# A nanobody against a helical surface of a dephospho-CoA kinase domain protein

A surface that mixes exposed hydrophobic groups with charges of both signs poses a chemical problem: a binder must cover the former without leaving the latter buried and unpaired. Here that surface was a largely helical site on the target, dephospho-CoA kinase domain containing protein, isoform CRA_c, from Amniota.

Target sequence: MFLVGLTGGIASGKSSVIQVFQQLGCAVIDVDVIARHIVQPGCPAHRRIVEAFGTEVLLENGDINRKVLGDLIFNQPDRRQLLNSITHPEIRKEMMKETFKYFLRAGNVPTRLLVSTSF

Starting nanobody: QVQLVESGGGLVQAGGSLRLSCAASGSISSIDNMGWYRQAPGKERELVAAIQLELGRTYYADSVKGRFTISRDNAKNTVYLQMNSLKPEDTAVYYCAAEGFLFISSYWGQGTQVTVSS

Computed backbone of the complex, before any changes:
Amino acid sequence: MFLVGLTGGIASGKSSVIQVFQQLGCAVIDVDVIARHIVQPGCPAHRRIVEAFGTEVLLENGDINRKVLGDLIFNQPDRRQLLNSITHPEIRKEMMKETFKYFLRAGNVPTRLLVSTSF
Amino acid sequence: QVQLVESGGGLVQAGGSLRLSCAASGSISSIDNMGWYRQAPGKERELVAAIQLELGRTYYADSVKGRFTISRDNAKNTVYLQMNSLKPEDTAVYYCAAEGFLFISSYWGQGTQVTVSS
Repeated sequence: MFLVGLTGGIASGKSSVIQVFQQLGCAVIDVDVIARHIVQPGCPAHRRIVEAFGTEVLLENGDINRKVLGDLIFNQPDRRQLLNSITHPEIRKEMMKETFKYFLRAGNVPTRLLVSTSF
Repeated sequence: QVQLVESGGGLVQAGGSLRLSCAASGSISSIDNMGWYRQAPGKERELVAAIQLELGRTYYADSVKGRFTISRDNAKNTVYLQMNSLKPEDTAVYYCAAEGFLFISSYWGQGTQVTVSS
């Protein structure tokens, strides 16, 4: 099993590369799915977001209001950097767990290319 | 996963107009904003225009303000860049871009060439 991380600047063509890997049957870790999971109430990132941005960024049910939080960081580099400092460590932890699950499944199964979406 | 498909590029005379389209498909509920970047040969790529999909807030680079308009069609999950009063310095490859949940992921189209002849 190979782990391939895709990284690059804006306009690098990463989405096209990921589509080719998917067409070749590679597994892909979807960072947006992970991101939704790690910001749920009860997770460390949720508490830290509330500490940094206030309860104004929550829906009535306690979930992150992505529209309100997205508006606060839209074209706001400092606020975007702050949010990333909270979310990226938790995303990396979850990606490592997902990678480990594939590593455990690689016993007698043919080696597969594991591709992560970049963030 | 999100796929972006651009269309509408081409060759146009200075003073003319073009309309670029970017259709999004796949996990489109995950997209929080979309925009257009451009890169001319030998220059850094630059953000041209962006739109926050839910609230409709827009952004324009100073070099295109008043000439370009970004808009969206919610029913088609498509973002448009209307480019009016085109100048030779607008010549570039234009890229559609989208950012996912809380701007964590980014997705890019293949790019479309816009050439403005004098």

All structures and binding outcomes were computed, not measured. Numbering runs sequentially along each chain and follows no antibody scheme. Each variant was made from the running best, and residues belong to the nanobody unless assigned to the target.

## 1. Arg57Asn

Arg57Asn, in CDR2, was predicted to be harmful. Arginine had lain against target Phe74 and formed a salt bridge with target Asp71. The shorter, neutral asparagine probably could not replace these contacts, although the variant could not be placed reliably.

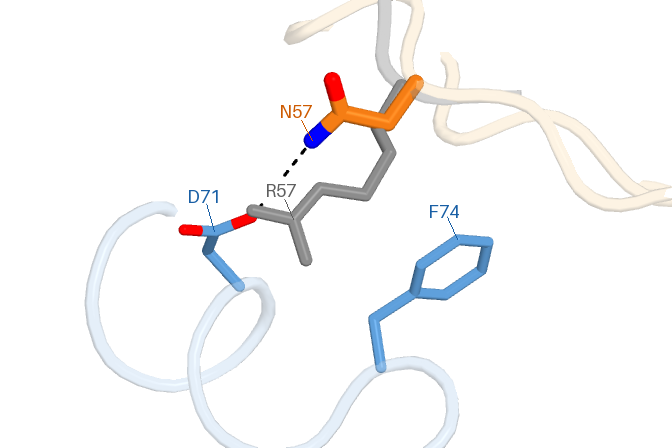
Arg57Asn is shown near target Asp71 and Phe74, with the old side chain gray, the new one orange and target residues blue. Each close-up shows one of several predicted models, with close polar atoms joined by dashes; the description keeps to bonds found in a majority of the models.

## 2. Phe103Tyr

Phe103Tyr, in CDR3, was predicted to be helpful and entered the running best. The ring stayed against target Gly70, Ile73 and Phe74, and the residue gained a hydrogen bond to the Gly70 backbone. The added hydroxyl plausibly anchored a ring that already fitted. Arg57 also gained a hydrogen bond to the backbone of target Asp71.

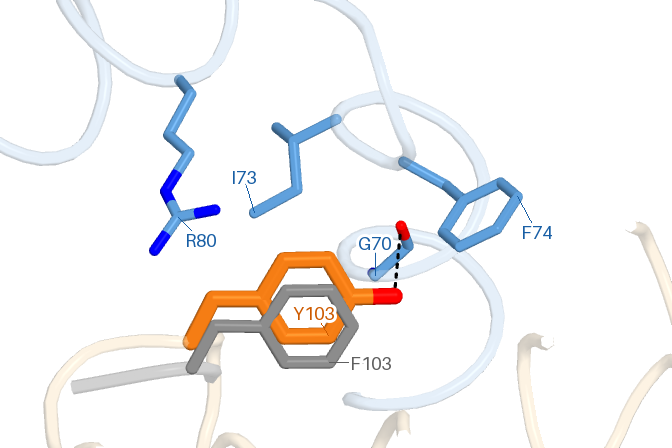
Phe103Tyr is shown with target Gly70, Ile73, Phe74 and Arg80.

## 3. Gln52Arg + Tyr103Thr

The prediction for Gln52Arg + Tyr103Thr was a harmless change, leaving the running best in place. In CDR2, Arg52 kept glutamine's contact with target Phe74 and added a salt bridge to target Asp71. Thr103 gave up target Gly70 and Phe74 but hydrogen-bonded to target Arg80. Gains and losses may have cancelled.

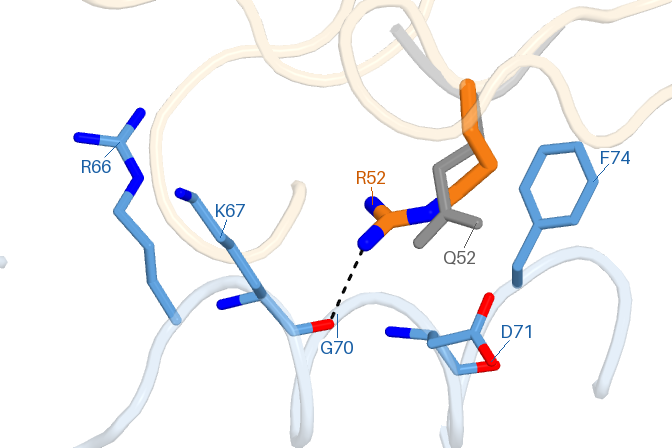
Gln52Arg appears beside target Lys67, Gly70, Asp71 and Phe74.

## 4. Asn33Phe + Ser106Asp

Together, Asn33Phe + Ser106Asp were predicted to be very harmful. Asn33 in CDR1 had only grazed target Phe74, while the Ser106 backbone in CDR3 had hydrogen-bonded to target Ser118. No dependable complex emerged, and the effects of added bulk and negative charge could not be separated.

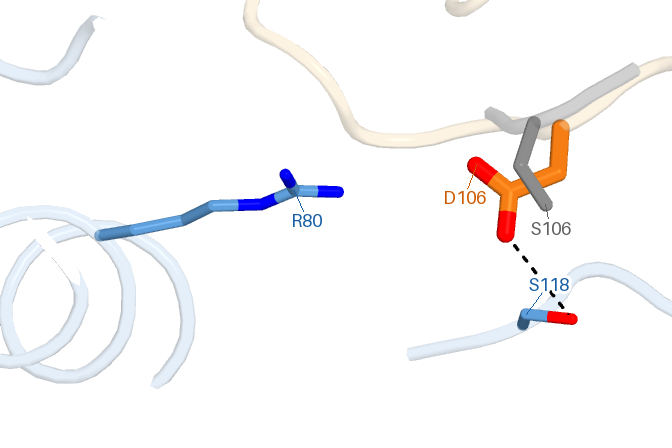
Ser106Asp is drawn with target Arg80 and Ser118.

## 5. Phe101Leu + Tyr103Ile

Phe101Leu + Tyr103Ile was also predicted to be severely harmful. Phe101 had rested against target Ala35, Arg36, Val39 and Arg66, and Tyr103 against target Gly70, Ile73 and Phe74. The variant's placement was uncertain, but branched aliphatic groups may have covered these patches less well than the two CDR3 rings.

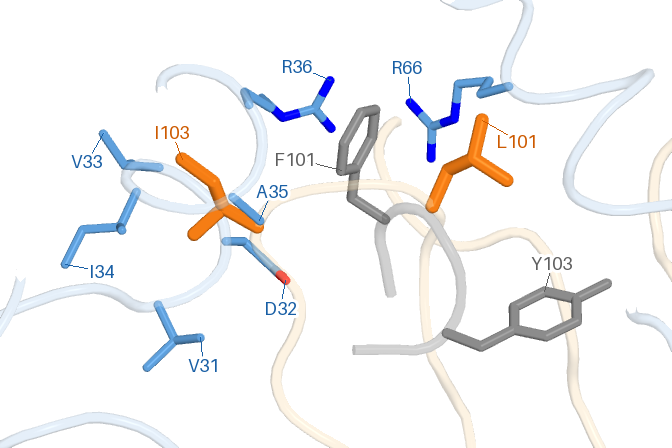
Phe101Leu + Tyr103Ile is laid onto the earlier design's pose, near target Asp32, Ala35, Arg36 and Arg66.

## 6. Tyr59Leu + Leu102Tyr

A harmful effect was predicted for Tyr59Leu + Leu102Tyr. Leu59 in CDR2 preserved contact with target Phe74 and Asn75. In CDR3, Tyr102 kept target Arg66 and Leu69 and reached target Val39 and Ile64, but the Tyr103 backbone lost its hydrogen bond to target Arg80. The larger residue may have displaced the loop.

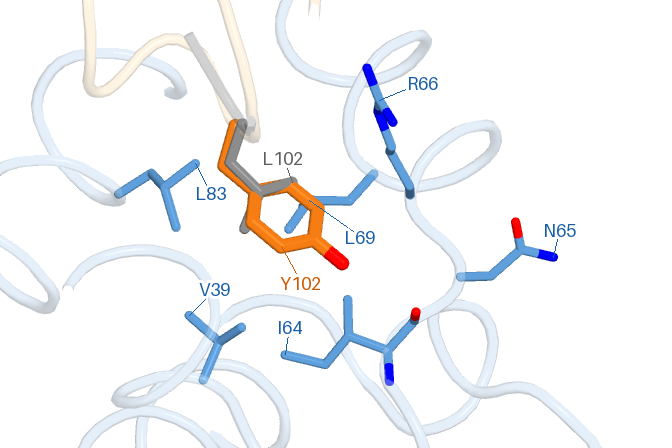
Leu102Tyr is shown among target Val39, Ile64, Arg66 and Leu69.

## 7. Leu102Phe

Leu102Phe alone was predicted to be very harmful. The ring added target Ile64, Ile73 and Leu83 to leucine's partners, yet the Tyr103 backbone again lost its bond to target Arg80. Both aromatic replacements thus touched more of the target, but leucine's shape probably suited the loop better.

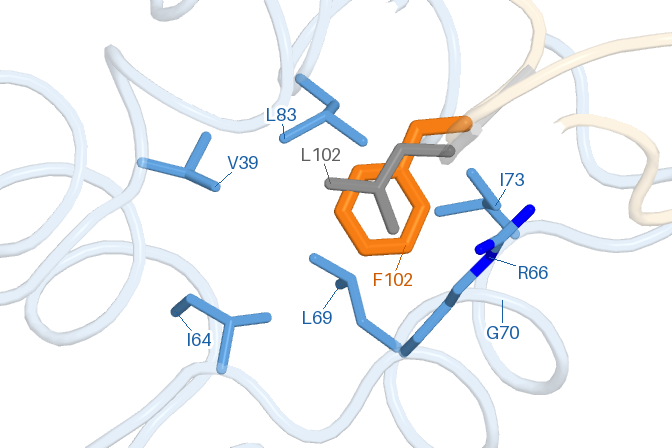
Leu102Phe appears with target Ile64, Arg66, Leu69, Ile73 and Leu83.

## 8. Ser105Asp

Ser105Asp, in CDR3, was predicted to be harmless and was not retained. It traded a hydrogen bond to target Asp32 for a salt bridge with target Lys14 and hydrogen bonds to target Ser118. The like charge of nearby target Asp30 may have offset those gains.

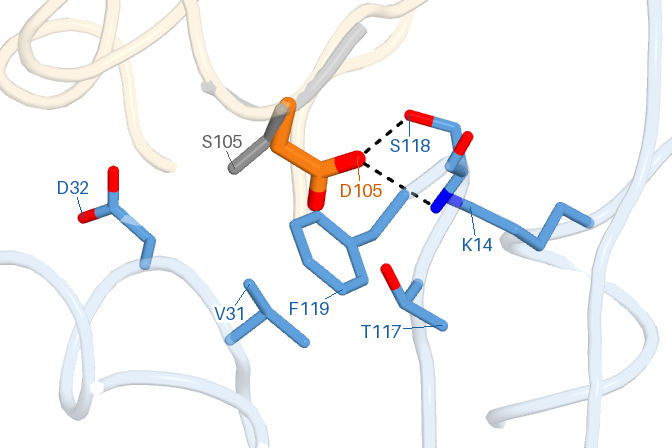
Ser105Asp is drawn beside target Lys14, Asp32 and Ser118.

## 9. Thr58Ile + Ser105Gly

The pair Thr58Ile + Ser105Gly was predicted to be harmful. Position 58 in CDR2 hardly reached target Phe74 with either side chain. Glycine removed serine's hydrogen bond to target Asp32, and Tyr107 lost its own. This uncompensated polar loss was a plausible cause, though neither replacement was tested alone.

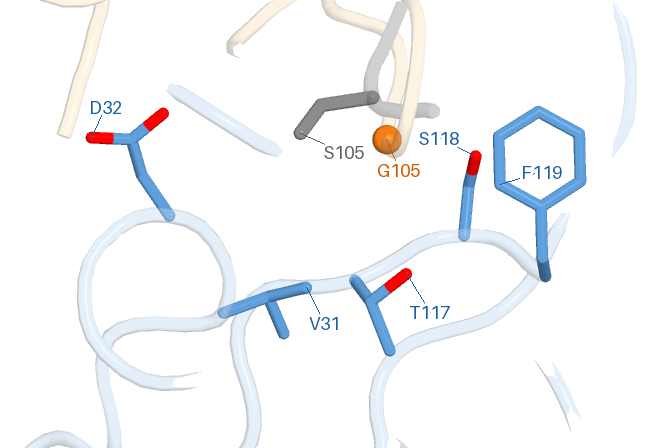
Ser105Gly is shown with target Val31, Asp32 and Phe119.

## 10. Phe101Asp

Phe101Asp was predicted to be highly harmful, and no trustworthy binding arrangement was found. Although target Arg36 and Arg66 offered positive charge, a small carboxylate presumably could not reproduce the ring's packing against them and target Ala35 and Val39.

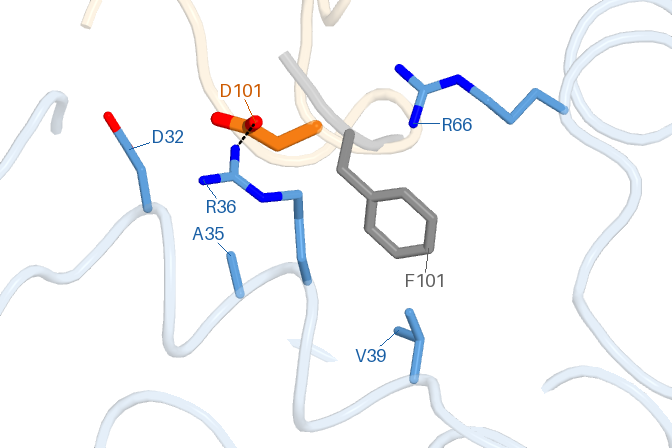
Phe101Asp appears near target Ala35, Arg36, Val39 and Arg66.

## 11. Arg57Lys + Tyr103Phe

For Arg57Lys + Tyr103Phe, the predicted effect was very harmful. Lysine preserved the salt bridge with target Asp71 but not the hydrogen bond to its backbone, and phenylalanine lost the bond to target Gly70. Two conservative replacements thus removed two links to the target's main chain, which may explain the large penalty.

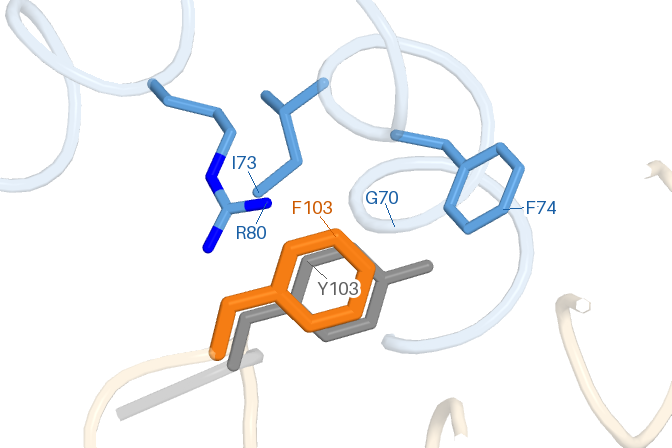
Tyr103Phe is drawn with target Gly70, Ile73, Phe74 and Arg80.

## 12. Ile31Thr + Ser105Glu

Ile31Thr + Ser105Glu was predicted to be strongly harmful. Ile31 in CDR1 had only brushed target Arg66, whereas Ser105 had hydrogen-bonded to target Asp32. Glutamate may have fitted this acidic neighbourhood less well than the shorter aspartate, but without a reliable complex the cause remained open.

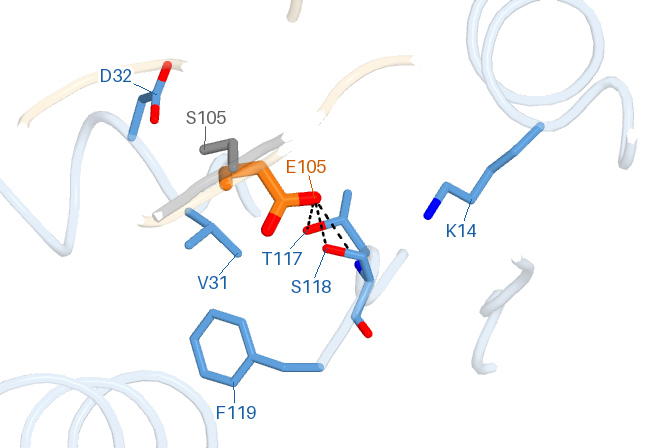
Ser105Glu is shown near target Lys14, Asp32 and Ser118.

## 13. Ser30Ile + Ser105Tyr

Combining Ser30Ile + Ser105Tyr was predicted to be harmful. In CDR1, position 30 exchanged a backbone hydrogen bond to target Arg66 for packing against target Asp32. Tyr105 still bonded to that aspartate, but Tyr107 no longer did. Crowding a carboxylate with bulky groups may have been costly.

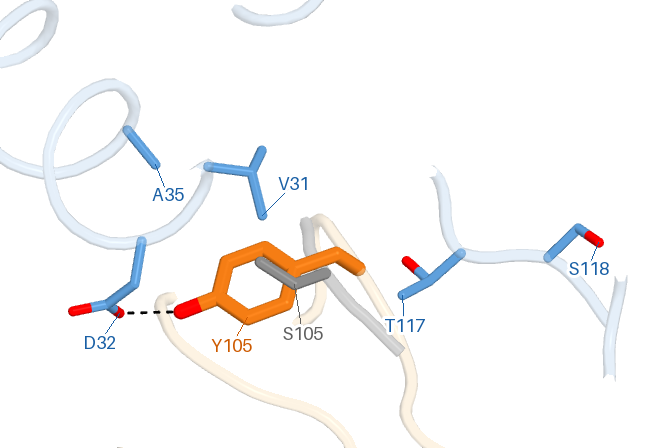
Ser105Tyr appears beside target Val31, Asp32 and Ala35.

## 14. Ala50Val + Ser106Lys

Ala50Val + Ser106Lys was predicted to be helpful, and both replacements were carried forward. Val50 in CDR2 met target Phe74 as alanine had, perhaps more snugly. Lys106 lost the backbone bond to target Ser118 in this model and approached the like-charged target Arg80. The contacts did not clearly explain the gain.

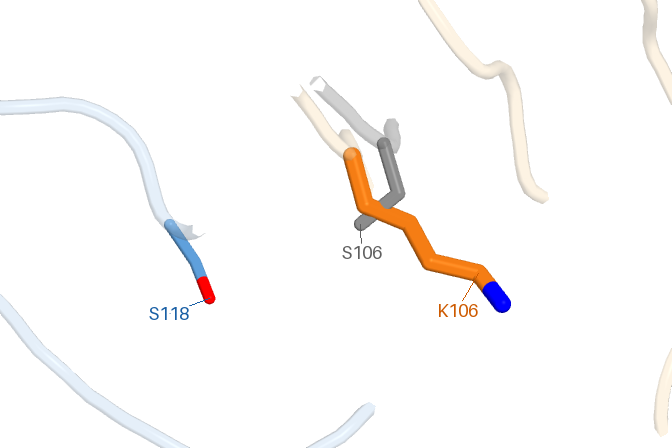
Ser106Lys is drawn with target Ser118.

## 15. Glu54Gly

Glu54Gly, in CDR2, was predicted to be harmless, and the running best kept glutamate. Packing and a salt bridge with target Lys67 both disappeared. That ion pair apparently contributed little, as is common where water competes for the charges.

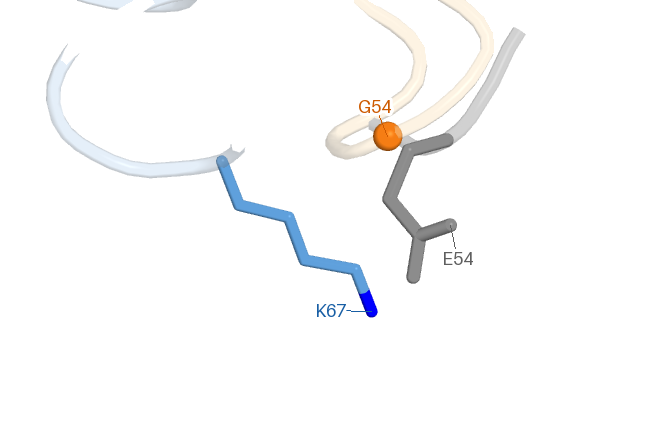
Glu54Gly is shown beside target Lys67.

## 16. Asn33Ala + Tyr107Ser

Asn33Ala + Tyr107Ser, predicted to be helpful, became the running best. Position 33 remained marginal to target Phe74, and Ser107 in CDR3 gave up tyrosine's hydrogen bond to target Asp32. Elsewhere, Gln52 gained a hydrogen bond to target Asp71, Arg57 gained one to target Asn75, and Tyr59 reached target Pro77. The smaller residues may have let CDR2 settle better.

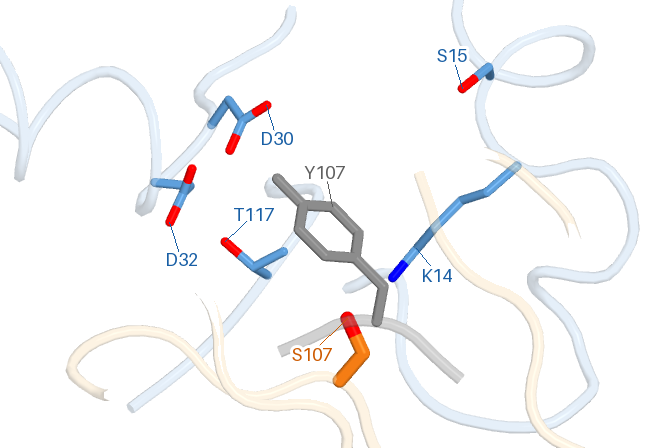
Tyr107Ser appears with target Lys14, Asp30, Asp32 and Thr117.

## 17. Asp32Gly + Thr58Gly

The replacements Asp32Gly + Thr58Gly were predicted to be harmful. The nanobody's Asp32, in CDR1, had formed a salt bridge with target Arg66, which glycine could not. Thr58 had made little contact, but its neighbours lost their new links to target Asn75 and Pro77. Lost charge pairing or looser loops could have been responsible.

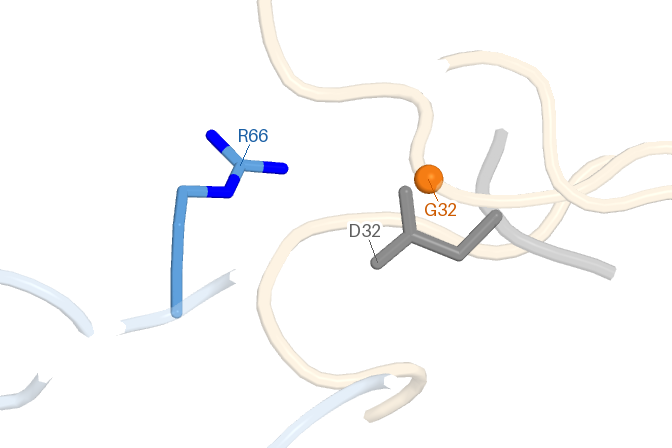
The nanobody's Asp32Gly is drawn beside target Arg66.

## 18. Tyr59Trp

Tyr59Trp was predicted to be harmless and was not adopted. Tryptophan kept the packing against target Asn75 and Pro77 and added a hydrogen bond to the Asn75 backbone. The position seemed to accept a larger ring without rewarding it.

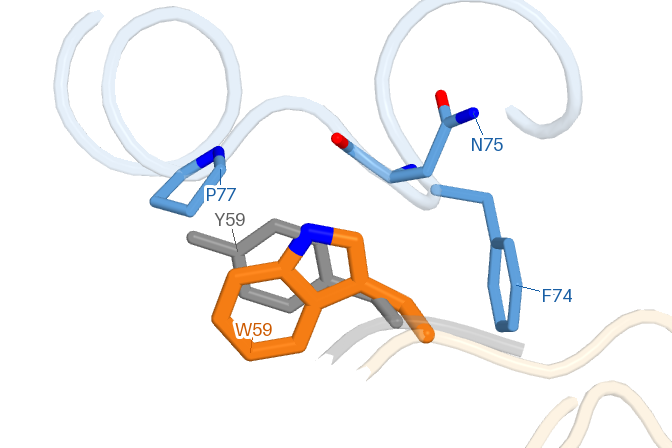
Tyr59Trp is shown with target Phe74, Asn75 and Pro77.

## 19. Gln52Arg + Tyr103Phe

Gln52Arg + Tyr103Phe was predicted to be very harmful. Arg52 replaced a hydrogen bond to target Asp71 with a salt bridge, while Phe103 kept its packing but lost the bond to target Gly70. The nanobody shifted, and the Phe101 backbone lost a hydrogen bond to target Asp32. The missing hydroxyl was a likely contributor, consistent with variants 2 and 11, although variant 3 had tolerated threonine alongside Arg52.

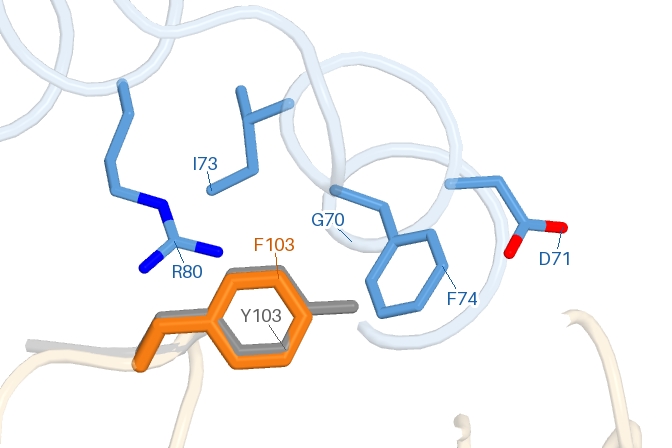
Tyr103Phe appears among target Gly70, Asp71, Ile73, Phe74 and Arg80.

## The resulting design

The overall best was variant 16, carrying Asn33Ala + Ala50Val + Phe103Tyr + Ser106Lys + Tyr107Ser. It was predicted to bind far better than the starting nanobody, with a confidently modelled interface. In that model, Lys106 lay against target Phe119 and shared a backbone hydrogen bond with target Ser118.

Final sequence: QVQLVESGGGLVQAGGSLRLSCAASGSISSIDAMGWYRQAPGKERELVAVIQLELGRTYYADSVKGRFTISRDNAKNTVYLQMNSLKPEDTAVYYCAAEGFLYISKSWGQGTQVTVSS

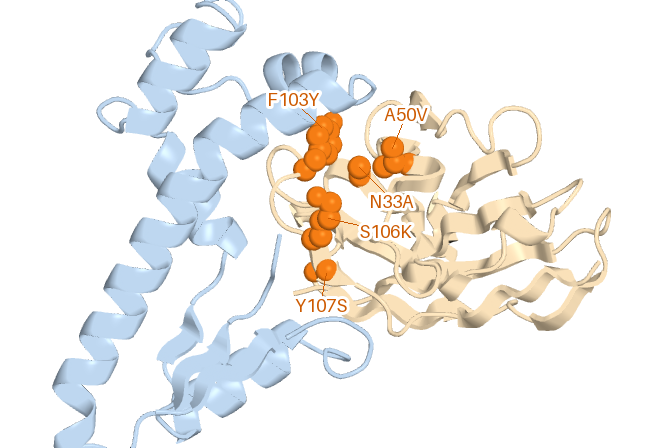
The whole final complex is shown with the target pale blue, the nanobody pale orange and side chains that differ from the start as orange spheres.

## What the target wants from a binder

The predictions favored a closely fitted hydrophobic CDR3: phenylalanine at 101 against target Ala35, Arg36 and Val39, leucine at 102 against target Arg66 and Leu69, and tyrosine at 103, covering target Ile73 and Phe74 while bonding to the target Gly70 backbone. A small polar residue, serine or aspartate, suited position 105.

Around this core, they favored arginine at 57 near target Asp71 and Phe74. Support for valine at 50, lysine at 106, small residues at 33 and 107, and aspartate at 32 opposite target Arg66 came only from paired replacements. Position 54 tolerated glycine, and position 59 tolerated tryptophan.

The predictions disfavored aspartate at 101, aromatic rings at 102, phenylalanine in place of tyrosine at 103 and asparagine at 57, as well as the pairs that placed glycine, glutamate or tyrosine at 105, or combined phenylalanine at 33 with aspartate at 106.